Biochemist: What surface does this binder cover? The target is a membrane-bound, FAD-containing D-sorbitol dehydrogenase from Flavobacteriaceae, possibly just one domain of it.

Target sequence: METYQENLNVFLDLSVVLTDFSSYELQGTGQLEAYYSTIIDVIGESNMVEVLDAFTLAKTNANGNETELEKQIRIQLLSNDKLGPITRNIIKMWFIGNWYQLPNIWRETYGAYEKDETFVVSAIAYTEGLLWPTIGSHPPGAKAPGYATWIDAPQISKV

Starting minibinder: MISVPMLIELLEDRIDEAAEQMRRTTDPESLREWRSIFRHLAEALEAVRRGDPSKFRYFRRRR

Backbone model:
């Protein structure tokens, strides 16, 4: 039995492995709790616990070996029929701030949640997406660090 | 783990968005910004496809 904070910490640790950004960098986005809550809304708490438990098992099997951890993440999460699509969506959400509706076959097999739709999590999620620093760019309306006076979020509603 | 195929997918998604924003945007300053973003994304996509992460400083953090 794990508390909210324990699950959030496990989600952060998972996110470090999935994104290859540091815990410090991920927390610096301000999005950790928002993404955690979004995932709960779109797949339910039970499925989120399955993801976190699979990650914990991957860590146990890897026993501190980073190369083995990557293999275990592939085995326990990315190649898993149920957890793989969720895990890939979590990566996409960190990088571009979007949740994508899970594939129709997934929804038919494991359950169609009402909030599981394609959407941008928030304007801040869009601007804090990890893709921008990955390519050495910045989102629309953001200027060089230290010189921004105001930022207008782009119109990013789609679908 | 983020992978090359997924990074390509994300770059393509953002390129498509930037192109759509360029079509929708009437403000000259915003249009120039979206063109710049489009160009950076396209250059990043080409660099990833070539396997040449040294072109972008951020890719070098990954060693």

Structural biologist: A largely hydrophobic stretch of helices and loops. The binder's N-terminus and first helix lie along target Ile91, Phe95 and Ile96, and its second helix covers Trp132, Ile135 and Pro140. All the structures and binding effects here are computed, not measured.

Biochemist: Binder Trp34 rests on target Pro140. Is the effect of tryptophan giving way to tyrosine positive, negative or null for affinity?

Structural biologist: Null, by prediction, so the starting design remains the incumbent, our best so far. Tyrosine meets target Trp150 instead, perhaps trading one ring contact for a comparable one.

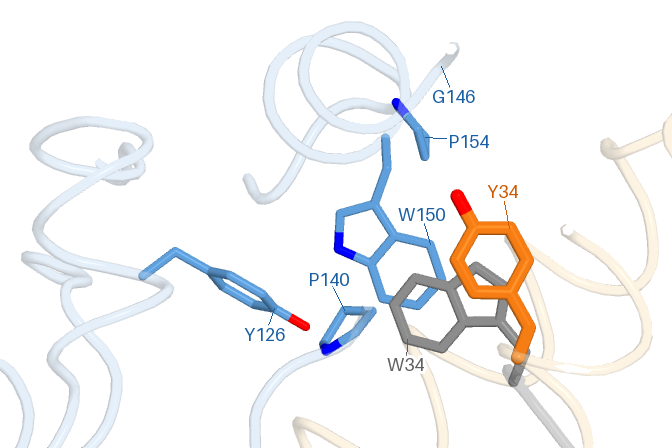
Tyrosine in place of binder Trp34 near target Pro140 and Trp150, with the old side chain gray, the new one orange and target residues blue. Throughout, dashed lines are the polar contacts of just the one model drawn; some don't hold up in repeat predictions, and the text doesn't count them.

Biochemist: Binder Met6 lies against target Arg88, Ile91 and Lys92. What's valine in its place likely to do to binding?

Structural biologist: Likely diminish it. Valine keeps only Lys92, and is probably too short to reach the others.

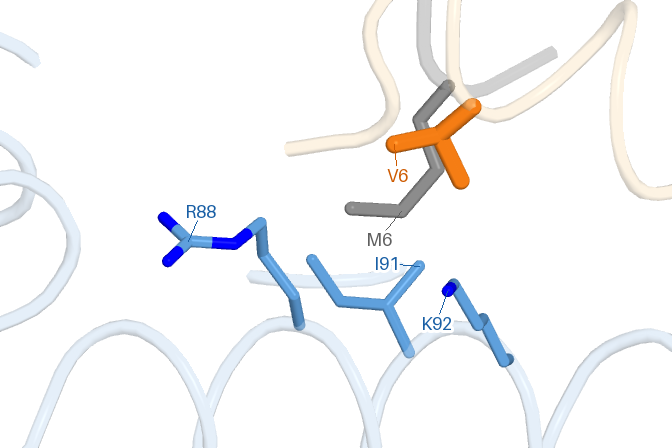
Valine in place of binder Met6, with target Arg88, Ile91 and Lys92.

Biochemist: Binder Ser36 has no steady partner. Should a variant with arginine there bind worse than the incumbent?

Structural biologist: No, it should bind better, and it becomes the incumbent. Arginine hydrogen-bonds to target Ser137 and His138, including the histidine's backbone. Its length apparently brings hydrogen-bond donors to a loop that serine cannot reach.

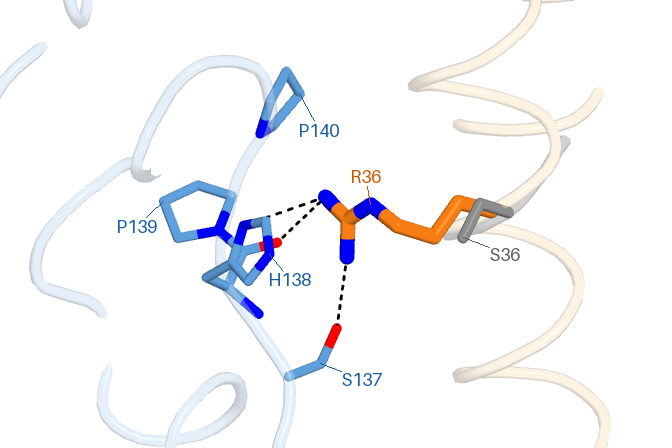
Arginine in place of binder Ser36, with target Ser137 and His138.

Biochemist: Binder Met6 now touches target Arg88 and Ile91. Is tyrosine in its place an upgrade?

Structural biologist: No, a large predicted downgrade. No reliable pose emerges, so the contacts can't tell us why. A rigid ring may not fit where flexible methionine does.

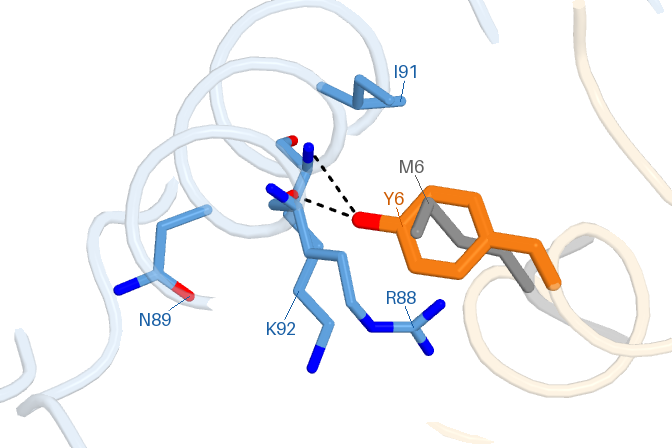
Tyrosine in place of binder Met6, with target Arg88, Ile91 and Lys92.

Biochemist: Next, methionine in place of Ile2 and lysine in place of Arg61. Ile2 touches target Ile91 and Phe95 and makes a backbone hydrogen bond with Leu18, while Arg61 has no lasting contact. Positive, negative or null?

Structural biologist: Null in the prediction, so neither is kept. Methionine retains Phe95, and the lysine finds no partner. Binder Met1 takes over the backbone bond to target Leu18, which may compensate.

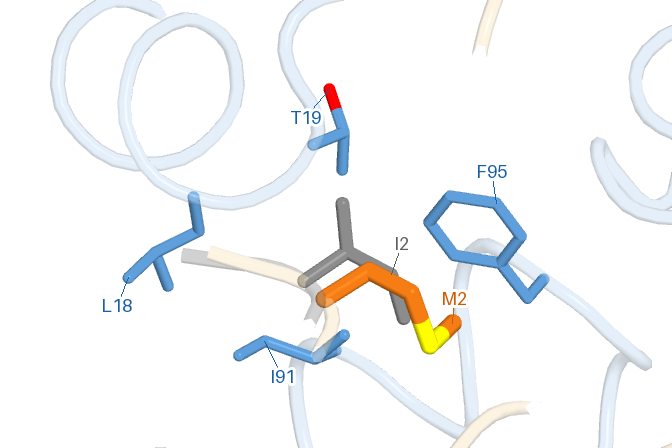
Methionine in place of binder Ile2, with target Leu18, Ile91 and Phe95.

Biochemist: Binder Ser30 touches target Trp150. What's valine there likely to do?

Structural biologist: Likely nothing. Valine loses that contact, which suggests it contributes little.

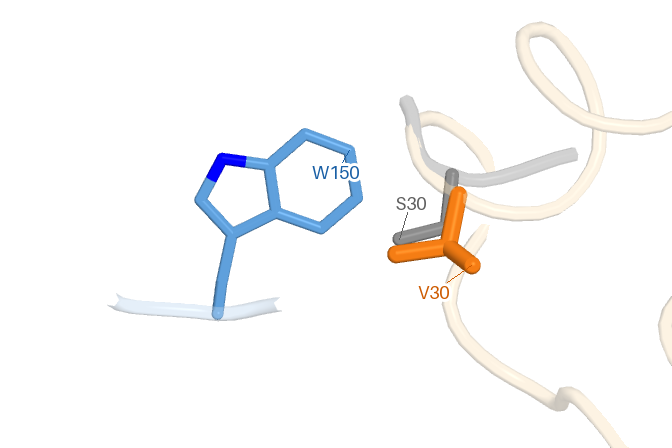
Valine in place of binder Ser30, with target Trp150.

Biochemist: Binder Leu11 sits against target Leu131. Should tyrosine in its place weaken binding?

Structural biologist: Yes, it should be worse than the incumbent. Tyrosine touches both Leu131 and Ile135 on the target, but the binder shifts and its Arg36 loses part of its hold on target His138. The extra bulk probably displaces it.

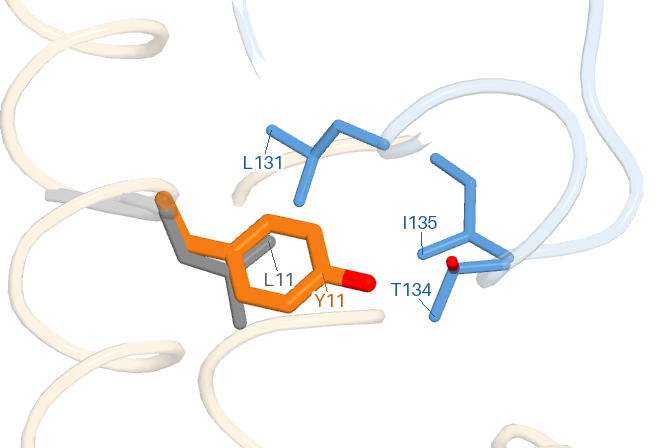
Tyrosine in place of binder Leu11, with target Leu131 and Ile135.

Biochemist: Take tryptophan in place of Glu33, which touches target Trp150, with leucine in place of Arg36, which bonds to target Ser137 and His138. An upgrade?

Structural biologist: No, a predicted downgrade. Tryptophan reaches target Pro140 and Ala144, but leucine makes no steady contact. Losing arginine's hydrogen bonds is a plausible cause, though the two mutations can't be separated.

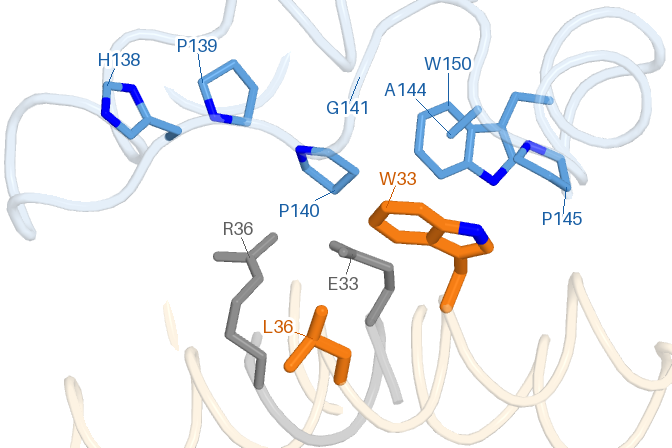
Tryptophan in place of binder Glu33 and leucine in place of Arg36, with target His138, Pro140, Ala144 and Trp150.

Biochemist: Binder Phe56 leans on target Ile135. Is the effect of leucine there positive, negative or null?

Structural biologist: Null, as modelled. Leucine also meets Ile135, so a ring seems unnecessary.

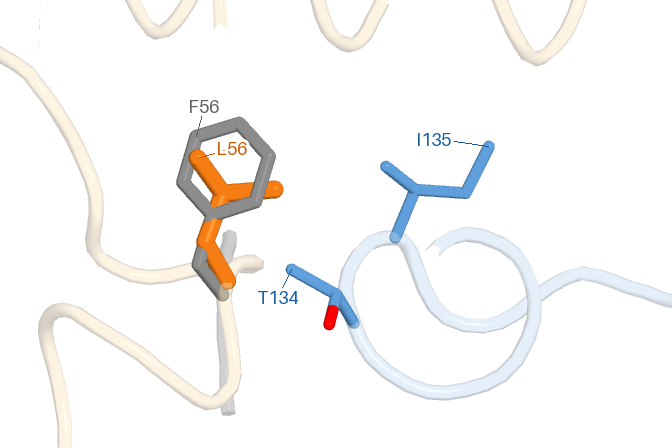
Leucine in place of binder Phe56, with target Thr134 and Ile135.

Biochemist: Binder Arg62 has no consistent contact. What's tyrosine in its place likely to do?

Structural biologist: Likely nothing. Tyrosine finds no partner either, so the incumbent stands.

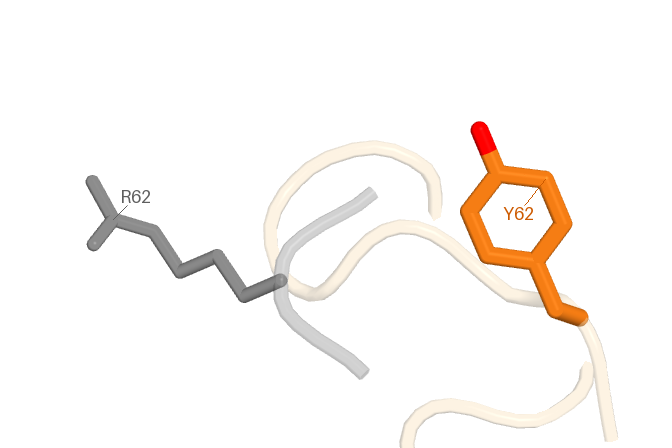
Tyrosine in place of binder Arg62, with the old binder laid onto the new pose and no target residue near enough to draw.

Biochemist: Binder Leu41 contacts target Ile135. Should the phenylalanine variant bind worse?

Structural biologist: No, it should bind better, and it is the new incumbent. The ring spans target Leu131, Trp132 and Ile135, probably filling hydrophobic space that leucine leaves open.

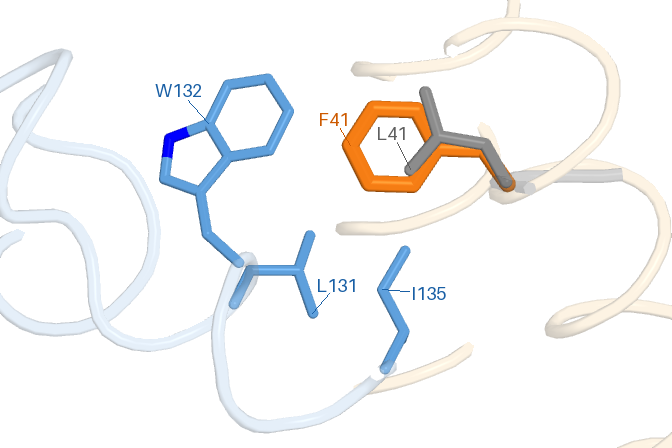
Phenylalanine in place of binder Leu41, with target Leu131, Trp132 and Ile135.

Biochemist: Now alanine in place of Met1, which touches target Val17, Glu70, Ile73 and Arg74, plus isoleucine in place of Arg14, which touches target Ile96 and Leu131. Is that an upgrade?

Structural biologist: No, a large computed downgrade. Alanine offers only a backbone bond to target Leu18, while isoleucine meets Ile96 and Trp132. The pose moves, and binder Arg36 loses hydrogen bonds. Shortening either long side chain could be responsible.

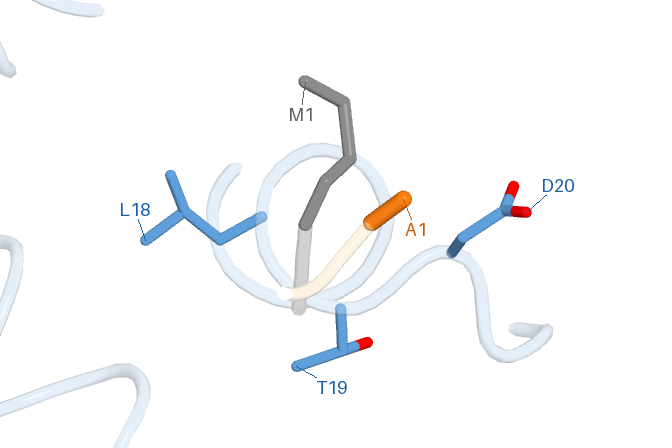
Alanine in place of binder Met1, with target Leu18, Thr19 and Asp20 and the old binder laid onto the new pose.

Biochemist: Consider proline in place of Glu33 and phenylalanine in place of Arg61. Glu33 only grazes the target loop from His138 to Gly141, and Arg61 now forms a salt bridge with target Asp20. Positive, negative or null?

Structural biologist: Positive, by prediction, and both mutations join the incumbent. Proline settles against target Pro140, while phenylalanine has no stable contact. Binder Arg14 gains a hydrogen bond to the backbone of target Ile96, and binder Arg57 gains one to that of Thr134. Proline's compact ring may suit this loop, but neither mutation is tested alone.

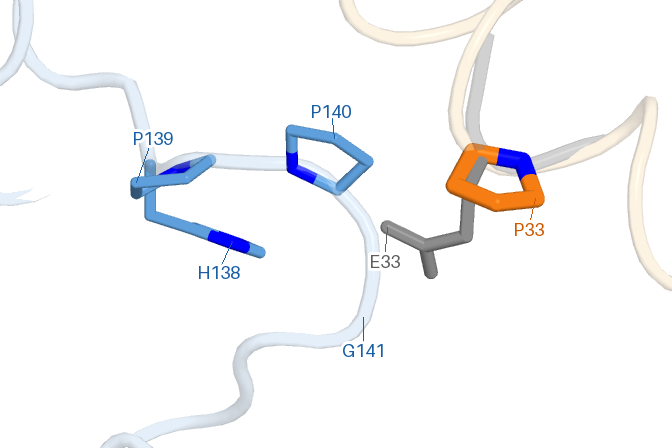
Proline in place of binder Glu33, with the target loop from His138 to Gly141.

Biochemist: What about asparagine in place of Arg24, which brushes target Ser157, and lysine in place of Tyr58, which skims target Asp20 and Glu25? What are they likely to do?

Structural biologist: Likely nothing, and neither is kept. Asparagine has no partner, and lysine forms a salt bridge with target Glu25. Such a pairing may gain little if water competes for the charges.

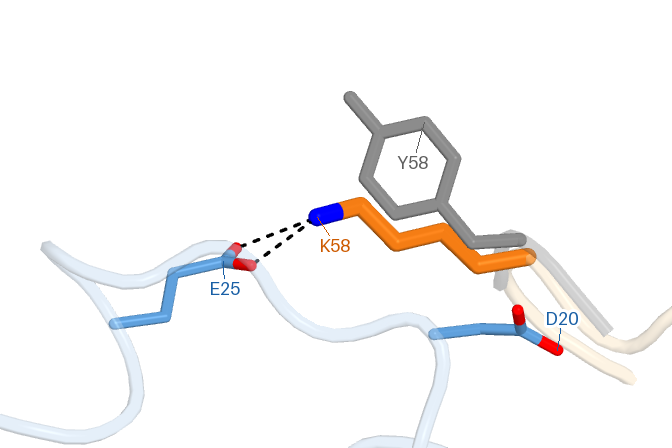
Lysine in place of binder Tyr58, with target Asp20 and Glu25.

Biochemist: Binder Phe41 covers target Leu131, Trp132 and Ile135. Should returning it to leucine weaken binding?

Structural biologist: Yes, it should be far worse than the incumbent. Leucine reaches only Ile135, which supports the idea that the ring's wider coverage matters.

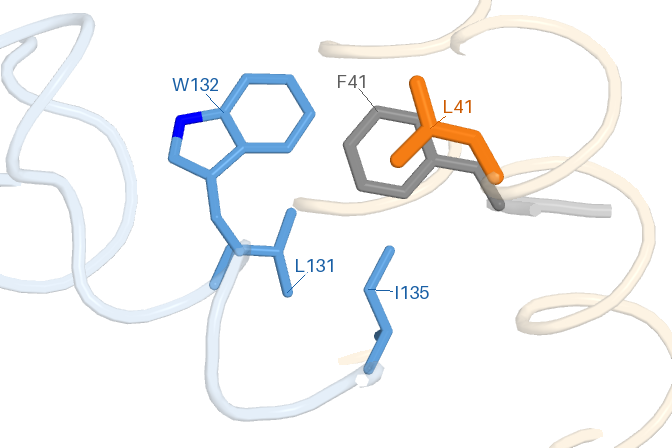
Leucine in place of binder Phe41, with target Leu131, Trp132 and Ile135.

Biochemist: Binder Leu7 makes only glancing contact with target Leu131. Is aspartate there an upgrade?

Structural biologist: No, a large predicted downgrade, without a trustworthy pose to interpret. A charge may be costly in this hydrophobic neighborhood, or it may disturb the binder's own fold.

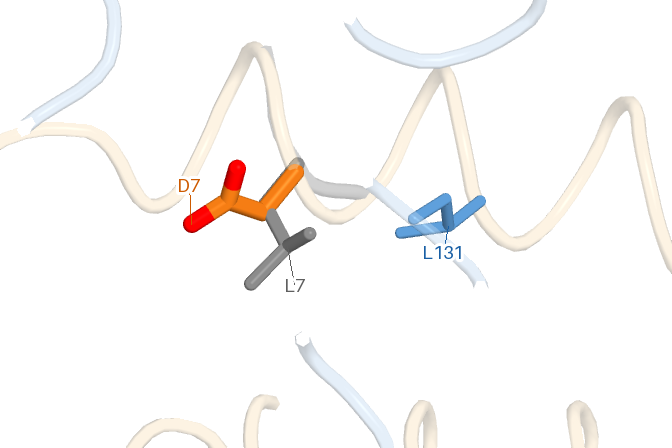
Aspartate in place of binder Leu7, laid onto the earlier design's pose, with target Leu131.

Biochemist: Then glutamine in place of Arg14 and methionine in place of Ile37. Arg14 bonds to the backbone of target Ile96 and lies against Tyr126, while Ile37 touches target Trp132 and Pro140. Positive, negative or null?

Structural biologist: Strongly negative in the prediction. Glutamine still touches Ile96 and hydrogen-bonds to Tyr126, but the backbone bond is gone, and methionine keeps only Pro140. The binder shifts, and its Asp13 lets go of target Tyr100. Either mutation could be unseating it.

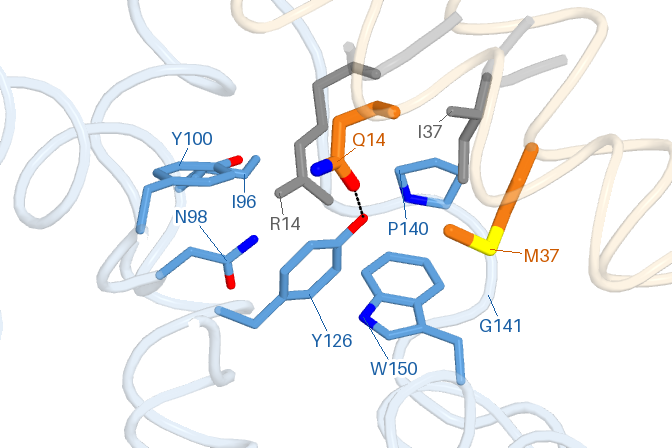
Glutamine in place of binder Arg14 and methionine in place of Ile37, with target Ile96, Tyr100, Tyr126 and Pro140.

Biochemist: Which design comes out best overall?

Structural biologist: The one carrying Pro33, Arg36, Phe41 and Phe61. It is predicted to bind far better than the start, with a confidently modelled interface.

Final sequence: MISVPMLIELLEDRIDEAAEQMRRTTDPESLRPWRRIFRHFAEALEAVRRGDPSKFRYFRFRR

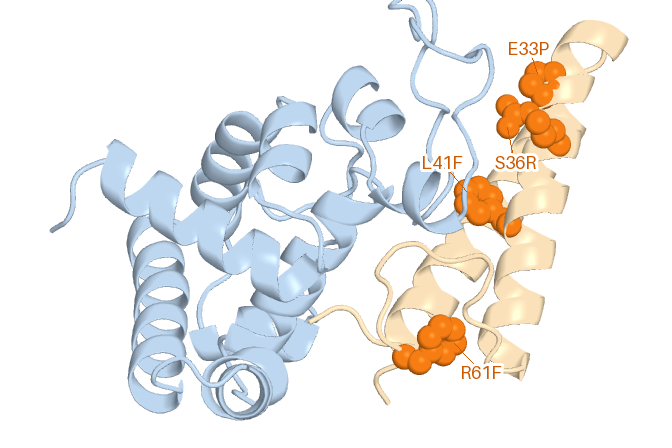
The final complex, with the target pale blue, the binder pale orange and side chains that differ from the start as orange spheres.

Biochemist: So what does this target want from a binder?

Structural biologist: The predictions favor an aromatic ring at binder position 41, over target Leu131, Trp132 and Ile135, and a long hydrogen-bond donor at 36, reaching target Ser137 and His138. They favor flexible methionine at 6 and leucine at 7 and 11. Keeping binder Met1, Arg14 and Ile37 and adopting Pro33 with Phe61 also look sensible, though that evidence comes from paired mutations. Binder positions 30, 34, 56 and 62 tolerate the substitutions tried. Avoid tyrosine's bulk at 6 or 11, a short side chain at 6, a negative charge at 7, and shrinking the ring at 41 to leucine.